Scientist: The target is the XisI protein from Spirosoma, or possibly one domain of it: MDTVSHYRQLIRHQLTEYASYSVGQPVRDDVVFDSDRDRYMLVSMGWDGLKHIVQPIIRIDIIDEKVWVQEDNTDRSVTDALVAAGIPKQAIVLGFHPEHLRQHTGYAVS

The starting minibinder is: MEKREKLIDLLELLISEGDQFEKKVKFFLRTGGSSSSPYSFEHLRRQYKNFLDEAFDPIEEILQ

Co-folded model of the target and the binder:
């Protein structure tokens, strides 16, 4: 399995695990995967009384063979989970930081 | 990189991480934090505290 295919597998696994925490609830987290374009999301969906909830929680992209964490609204860092699963820090970009700040984070700049 | 430029970047990084923390707290409040919620404010606080504990080391090094 090549490196990017391995990243895809790890990303899908991690997001599926996050989604499993809310199964059976009126507001639940669901995954949206587009492997052809390498866009991976966890989205909170459901009803809270009269409020219709549609809220992105995590967005991860693969761009130029790097894993871009574009958004993480969880209390358990998906970045830490990806590192623990074996993705090197040099292959991860914290996309929620402006580019000029990324050199100070220990992750890749781009 | 010049010390002043690096200091400004590091201060901006504090702001950027604070923005991430704010977004996570707002998400926690919106999802309720009920007994069925998988999210915990204690985990959010601990993540942010751990970042802050490490973030000041390079700032203090520049300012000594």
């Amino acid at each position: 399995m090549d490196t990017v295919s391995h990243y895809r597998q790890l990303i899908r696994h991690q997001l599926t695990e996050y989604a499993s925490y809310s199964v059976g609830q009126p507001v639940r987290d669901d995954v949206v995967f587009d492997s052809d374009r390498d866009r991976y999301m966890l989205v909170s969906m459901g009803w809270d009384g009269l409020k219709h909830i549609v809220q992105p929680i995590i967005r991860i992209d693969i761009i130029d063979e790097k894993v871009w964490v574009q958004e993480d609204n969880t209390d358990r860092s998906v970045t830490d989970a990806l590192v623990a699963a074996g993705i090197p820090k040099q292959a991860i970009v914290l996309g929620f930081h402006p580019e000029h700040l990324r050199q100070h984070t220990g992750y890749a700049v781009s | 990189m010049e010390k002043r430029e690096k200091l400004i970047d590091l201060l901006e990084l504090l702001i950027s991480e604070g923005d991430q923390f704010e977004k996570k707290v707002k998400f926690f409040l919106r999802t309720g934090g009920s007994s069925s919620s998988p999210y915990s404010f204690e985990h959010l606080r601990r993540q942010y505290k751990n970042f802050l504990d490490e973030a000041f080391d390079p700032i203090e090094e520049i300012l000594q």

Where do they meet?

Colleague: The binder's first helix runs from the target's His97, His100, Leu101 and His104, past Phe96, to Asn73, Ile57 and Gln55. Its loop and second helix cover the target's Thr74, Asp75 and Arg76. Every structure and binding outcome here is a prediction from a modelled interface, with nothing measured.

Scientist: Each step is compared with the reference, the best design so far. The binder's Lys24, in the first helix, rests against the target's Asn73. With histidine in place of Lys24, is binding weaker or stronger?

Colleague: Weaker, by prediction. No reliable pose emerges, so there are no new contacts to read. Histidine may lack the reach or charge that suits this polar loop.

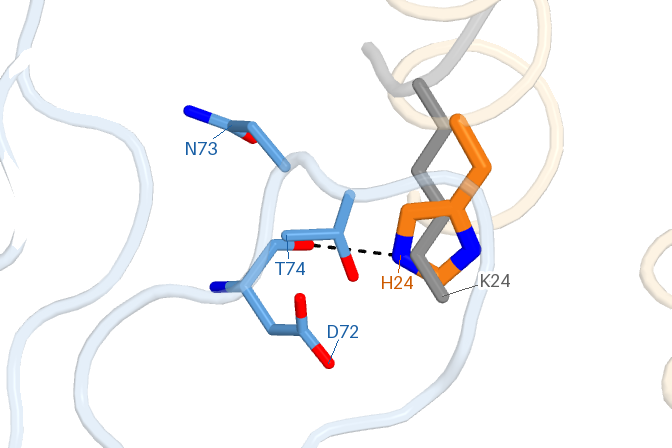
Histidine in place of Lys24 near the target's Asp72, Asn73 and Thr74, with the old side chain gray, the new one orange and target residues blue. Here and below, any dashes link polar atoms that lie close in one sampled model; only those that persist from model to model count as bonds in the text.

Scientist: In the same helix, Glu12 hydrogen-bonds to the target's His100 and touches Leu101. Glutamine in place of Glu12: good idea or bad idea?

Colleague: Neither, really. Predicted binding holds steady. Glutamine keeps both contacts, suggesting the charge is dispensable, and the binder's Lys23 gains a salt bridge to the target's Glu71. The reference keeps glutamate.

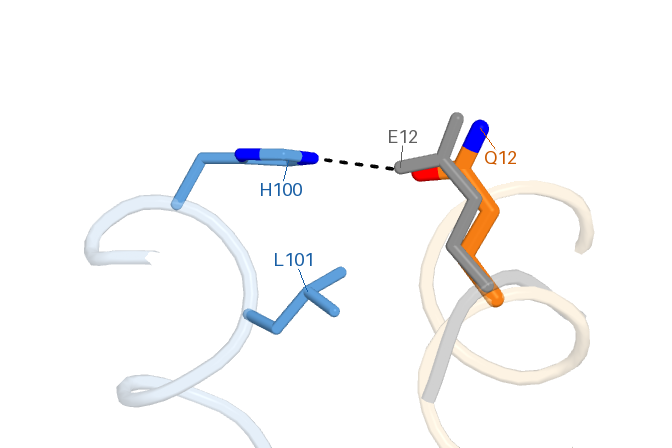
Glutamine in place of Glu12, beside the target's His100 and Leu101.

Scientist: Leu13 lies against the target's His97, His104 and Thr105, while Glu17 packs and hydrogen-bonds with His97. What do tyrosine in place of Leu13 and arginine in place of Glu17 do together?

Colleague: They are predicted to impair binding, and the pose becomes uncertain. Tyrosine might crowd the histidines, or arginine might be a poor partner for His97, but the effects can't be separated.

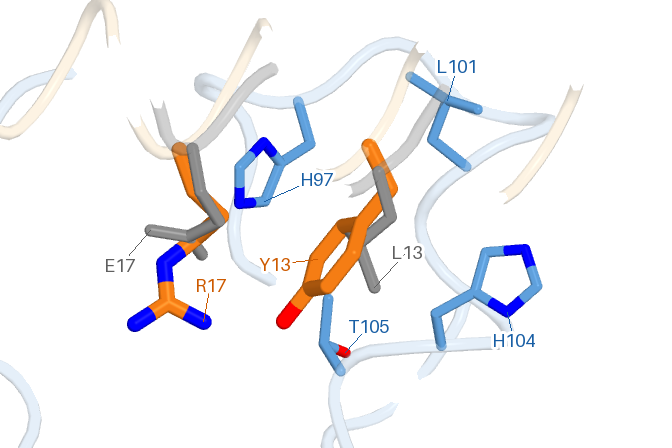
Tyrosine in place of Leu13 and arginine in place of Glu17, with the target's His97, Leu101, His104 and Thr105.

Scientist: Back to the lysine against the target's Asn73. Is leucine in place of Lys24 a gain-of-affinity substitution?

Colleague: No, it reduces predicted affinity, with no dependable pose. Leucine offers hydrocarbon but no charged tip, so nonpolar contact alone probably isn't enough.

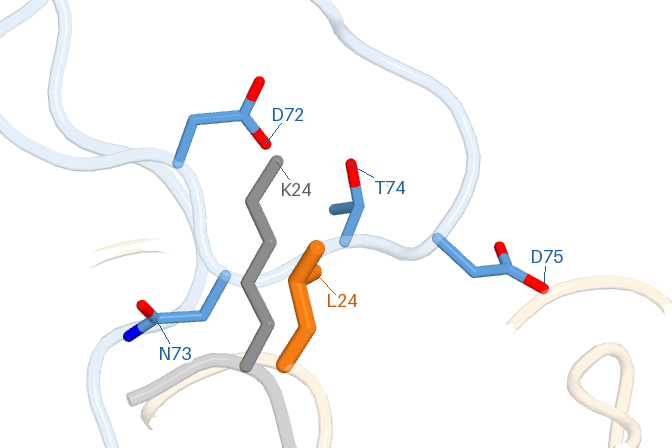
Leucine in place of Lys24, near the target's Asp72 through Asp75.

Scientist: Pro38, in the binder's loop, only grazes the target's Tyr21 and Asp75. Should leucine in place of Pro38 bind worse than the reference?

Colleague: No, it should bind about the same. Leucine settles against the target's Thr74 and Asp75. The binder's Lys24 gains hydrogen bonds to the backbone of the target's Asp72 and Thr74, and the binder's Ser37 gains one to the target's Asp29. These bring no evident benefit, so proline stays.

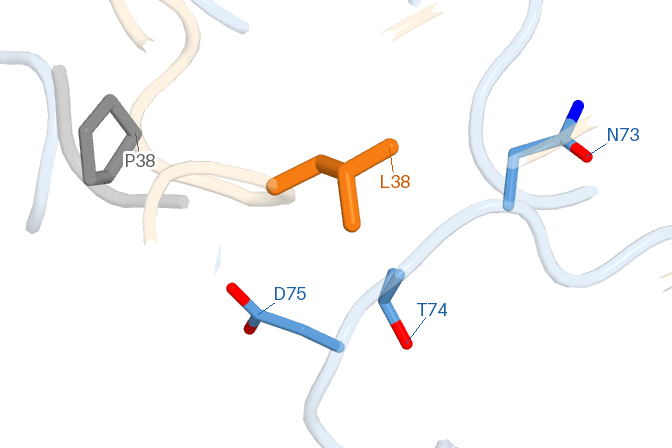
Leucine in place of Pro38 near the target's Asn73, Thr74 and Asp75, with the old binder laid onto the new pose.

Scientist: The loop's Tyr39 touches the target's Thr74 and Asp75, and Leu44, in the second helix, also touches Asp75. With glutamine in place of Tyr39 and phenylalanine in place of Leu44, is the variant predicted to be the better binder?

Colleague: No, predicted worse, and it can't be placed with confidence. Both substitutions alter the packing around the target's Asp75, so neither can be singled out.

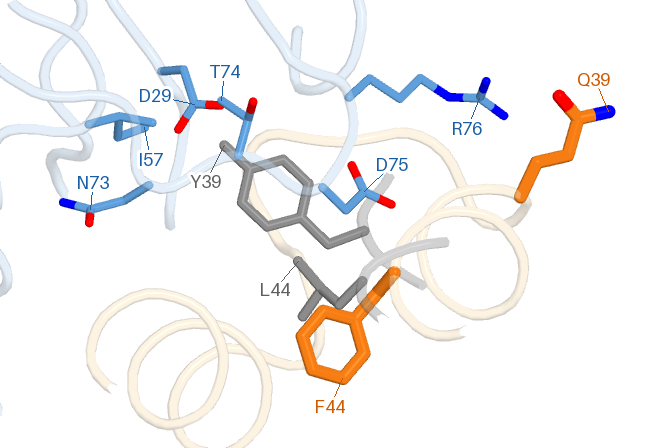
Glutamine in place of Tyr39 and phenylalanine in place of Leu44, laid onto the earlier pose, with the target's Asp29, Ile57 and Asn73 through Arg76.

Scientist: Weaker or stronger with alanine in place of Lys24, the residue against the target's Asn73?

Colleague: Weaker in the prediction, again without a trustworthy pose. A ring, a branched chain and a methyl group all fall short, which points to lysine's length and charge together, though that is an inference.

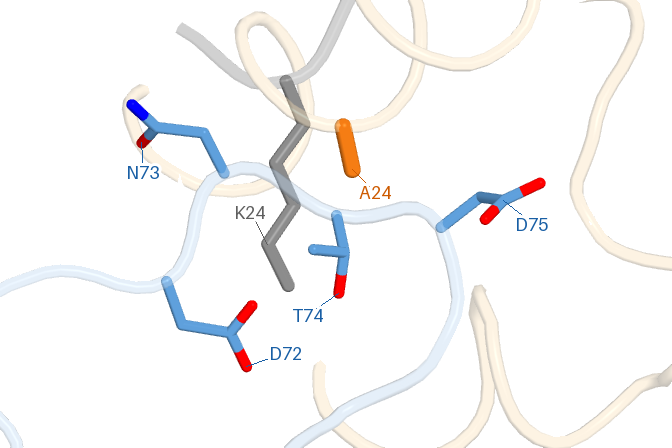
Alanine in place of Lys24, near the target's Asp72 through Asp75.

Scientist: Neither the binder's Thr31, in the first helix, nor its Phe51, in the second, steadily touches the target. Isoleucine in place of Thr31 with lysine in place of Phe51: good idea or bad idea?

Colleague: Good idea, as predicted affinity rises, and this becomes the reference. The isoleucine only brushes the target's Asp48, the lysine makes no lasting contact, and the binder's Leu13 loses touch with the target's His104. The contacts don't explain the gain, and neither substitution can take sole credit.

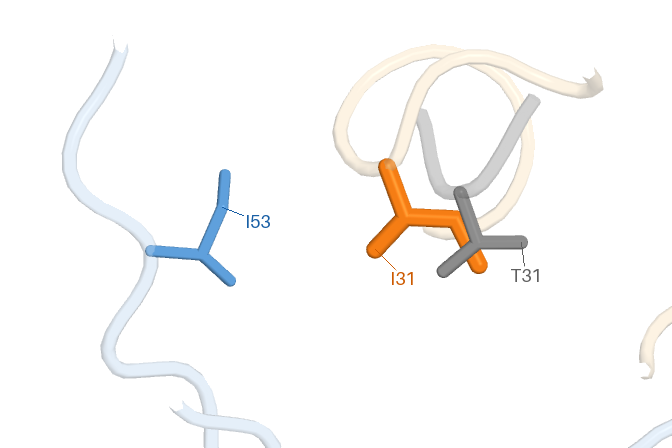
Isoleucine in place of Thr31, beside the target's Ile53.

Scientist: What does threonine in place of Tyr39 do, given that the tyrosine lies on the target's Thr74 and Asp75?

Colleague: It leaves predicted binding essentially unchanged. Threonine makes no steady contact, but the binder's Ser40 trades its backbone hydrogen bond to the target's Asp75 for a side-chain one plus packing, and Leu13 regains the target's His104. These may compensate. Tyrosine stays.

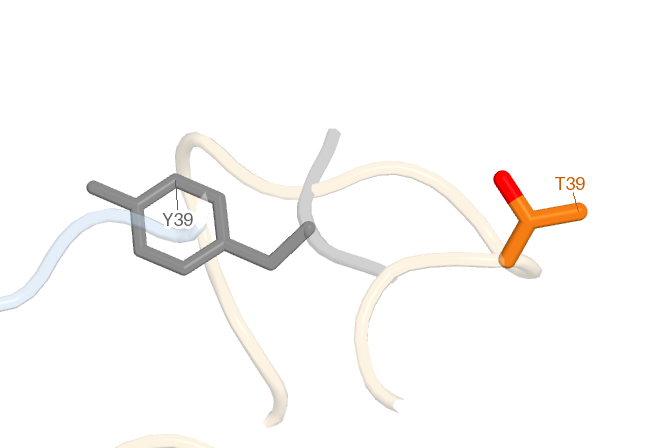
Threonine in place of Tyr39, with the old binder laid onto the new pose and no target residue close enough to draw.

Scientist: In this reference, Leu13 packs against the target's His97. Does alanine in place of Leu13 gain affinity?

Colleague: No, predicted affinity falls sharply, and no convincing pose remains. Leucine probably fills a space among the target's histidines that a methyl group leaves empty.

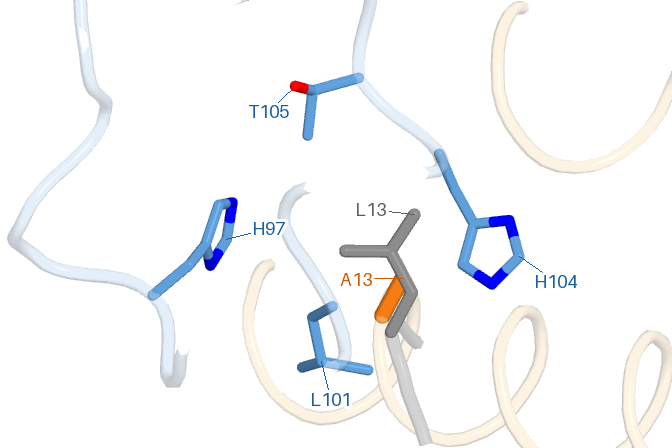
Alanine in place of Leu13, with the target's His97, Leu101, His104 and Thr105.

Scientist: Gln47, in the second helix, touches the target's Asp75 and hydrogen-bonds to its backbone. Should threonine in place of Gln47 bind worse?

Colleague: No, it is expected to match the reference, which keeps glutamine. Threonine loses the packing but holds the hydrogen bond, which may be enough. Elsewhere, the binder's Ile31 meets the target's Ile53, and the binder's Arg30 nears the like charge of the target's Lys51.

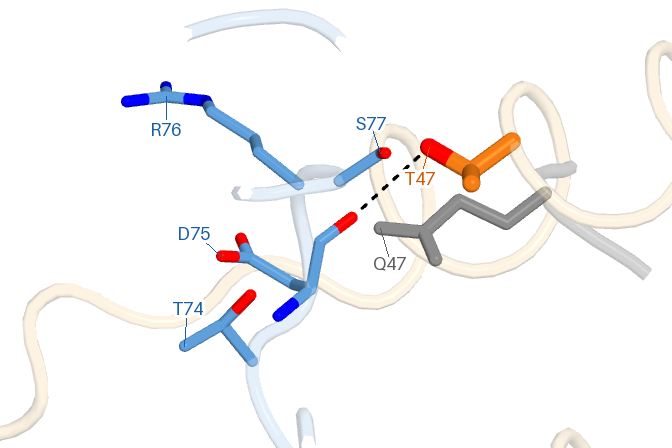
Threonine in place of Gln47, near the target's Thr74 through Ser77.

Scientist: The binder's Phe27, in the first helix, contacts the target's Ser44, Gln55, Ile57 and Asn73. Is valine in place of Phe27 predicted to give the better binder?

Colleague: Yes, predicted far better, and it becomes the reference. Valine touches only the target's Gln55 and Asn73, while the binder's Gln47 gains a hydrogen bond to the backbone of the target's Thr74. The ring may be too bulky for this largely polar patch, with valine letting the helices seat better.

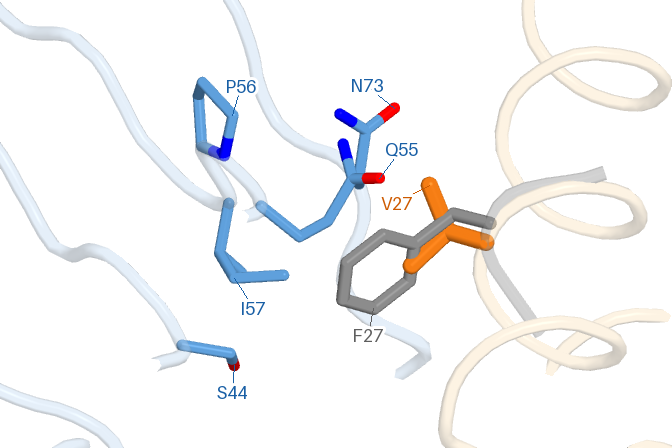
Valine in place of Phe27, with the target's Ser44, Gln55, Pro56, Ile57 and Asn73.

Scientist: Further along that helix, Arg30 now just skims the target's Asp48, Lys51, His52, Ile53 and Gln55. Weaker or stronger with lysine in place of Arg30?

Colleague: Neither, by prediction. Lysine lies against the target's Ile53 and Gln55 and hydrogen-bonds to the latter. Either long, positive side chain seems to serve, and arginine stays.

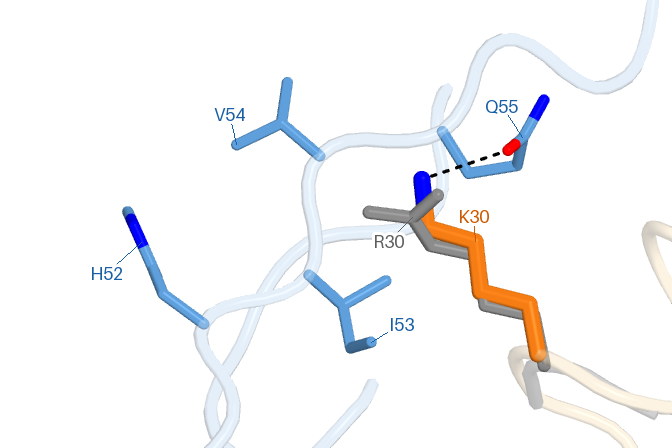
Lysine in place of Arg30, beside the target's His52 through Gln55.

Scientist: Tyr39 now rests on the target's Ile57, Asn73 and Thr74, hydrogen-bonding to the Asn73 backbone. Is phenylalanine in place of Tyr39 a good or bad idea?

Colleague: Neither, as modelled binding holds steady. The ring moves onto the target's Asp75. The binder's His43 loses its hydrogen bond to that aspartate, and Gln47 loses its bond to the target's Thr74 backbone. The hydroxyl appears optional, though the reference retains it.

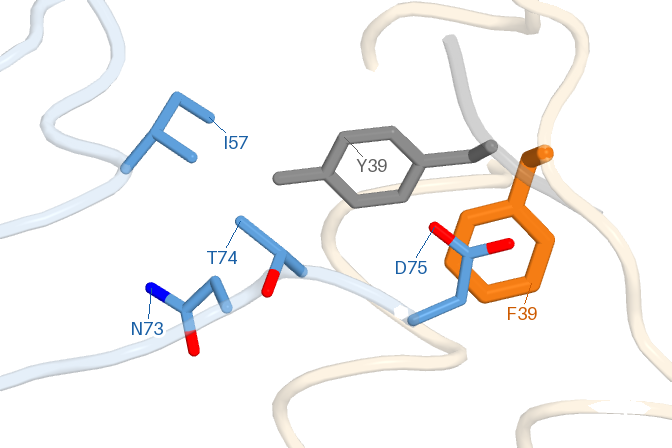
Phenylalanine in place of Tyr39, with the target's Ile57, Asn73, Thr74 and Asp75.

Scientist: The backbone of Pro38 now hydrogen-bonds to the target's Arg76. What does serine in place of Pro38 do?

Colleague: It leaves computed binding about where it is. Serine hardly reaches the target's Asp75, while the binder's Tyr39 gains contact with it. With leucine also tolerated, this position looks permissive. Proline stays.

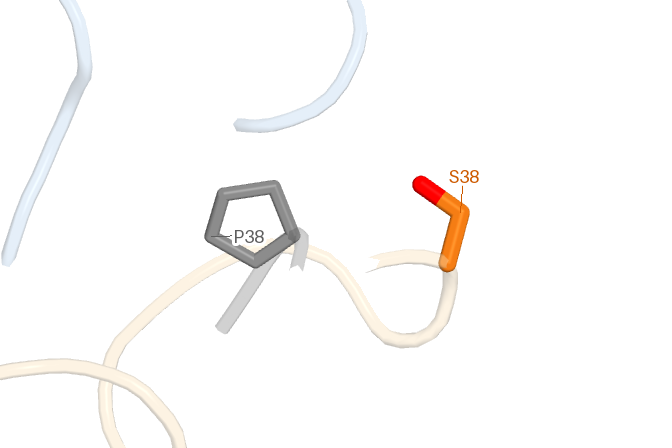
Serine in place of Pro38, with the old binder laid onto the new pose and no target residue near enough to draw.

Scientist: Leu44 still touches the target's Asp75. Is phenylalanine in place of Leu44, on its own, a gain-of-affinity substitution?

Colleague: Yes, predicted affinity improves, and it is carried forward. The ring covers both Thr74 and Asp75 of the target, plausibly a fuller fit. The binder's Leu13 regains the target's His104, and its Ser36 hydrogen-bonds to the target's Asp48 and, backbone to backbone, to the target's Val27. The earlier loss with phenylalanine here could reflect the accompanying glutamine or the different reference.

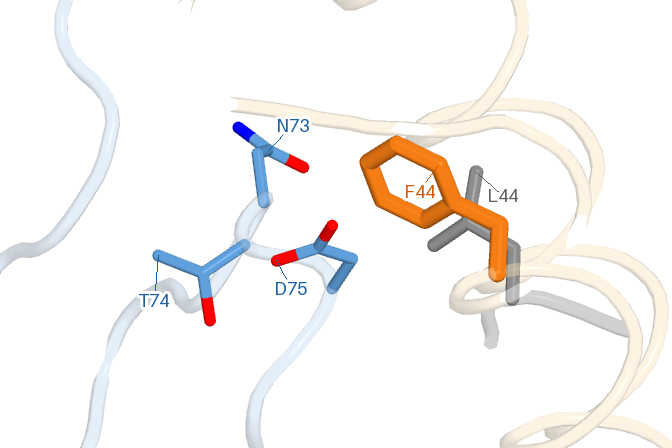
Phenylalanine in place of Leu44, beside the target's Asn73, Thr74 and Asp75.

Scientist: Which design comes out best overall?

Colleague: That one, with Val27, Ile31, Phe44 and Lys51. It is predicted to bind far better than the start, with a confidently modelled interface. Its sequence is: MEKREKLIDLLELLISEGDQFEKKVKVFLRIGGSSSSPYSFEHFRRQYKNKLDEAFDPIEEILQ

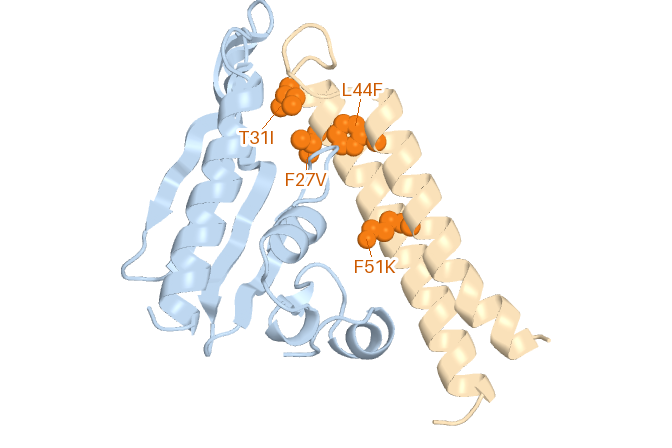
The final complex, with the target pale blue, the binder pale orange and side chains that differ from the start as orange spheres.

Scientist: So what does this target want from a binder?

Colleague: The predictions favor leucine at binder position 13 among the target's histidines, flanked by hydrogen-bonding side chains at 9, 12, 16 and 17, though only 12 is varied alone. They favor lysine at 24 against the target's Asn73, a compact valine at 27 by Gln55, and phenylalanine at 44 over Thr74 and Asp75, with polar residues at 40, 43 and 47 bonding to that same loop. Isoleucine at 31 and lysine at 51 are favored as a pair, while 30, 38 and 39 tolerate some variety.

They argue against alanine at 13, against histidine, leucine or alanine at 24, and against phenylalanine at 27. Tyrosine at 13 with arginine at 17 is also disfavored, as is glutamine at 39 with phenylalanine at 44. Fit appears to matter more than how many target residues a side chain touches.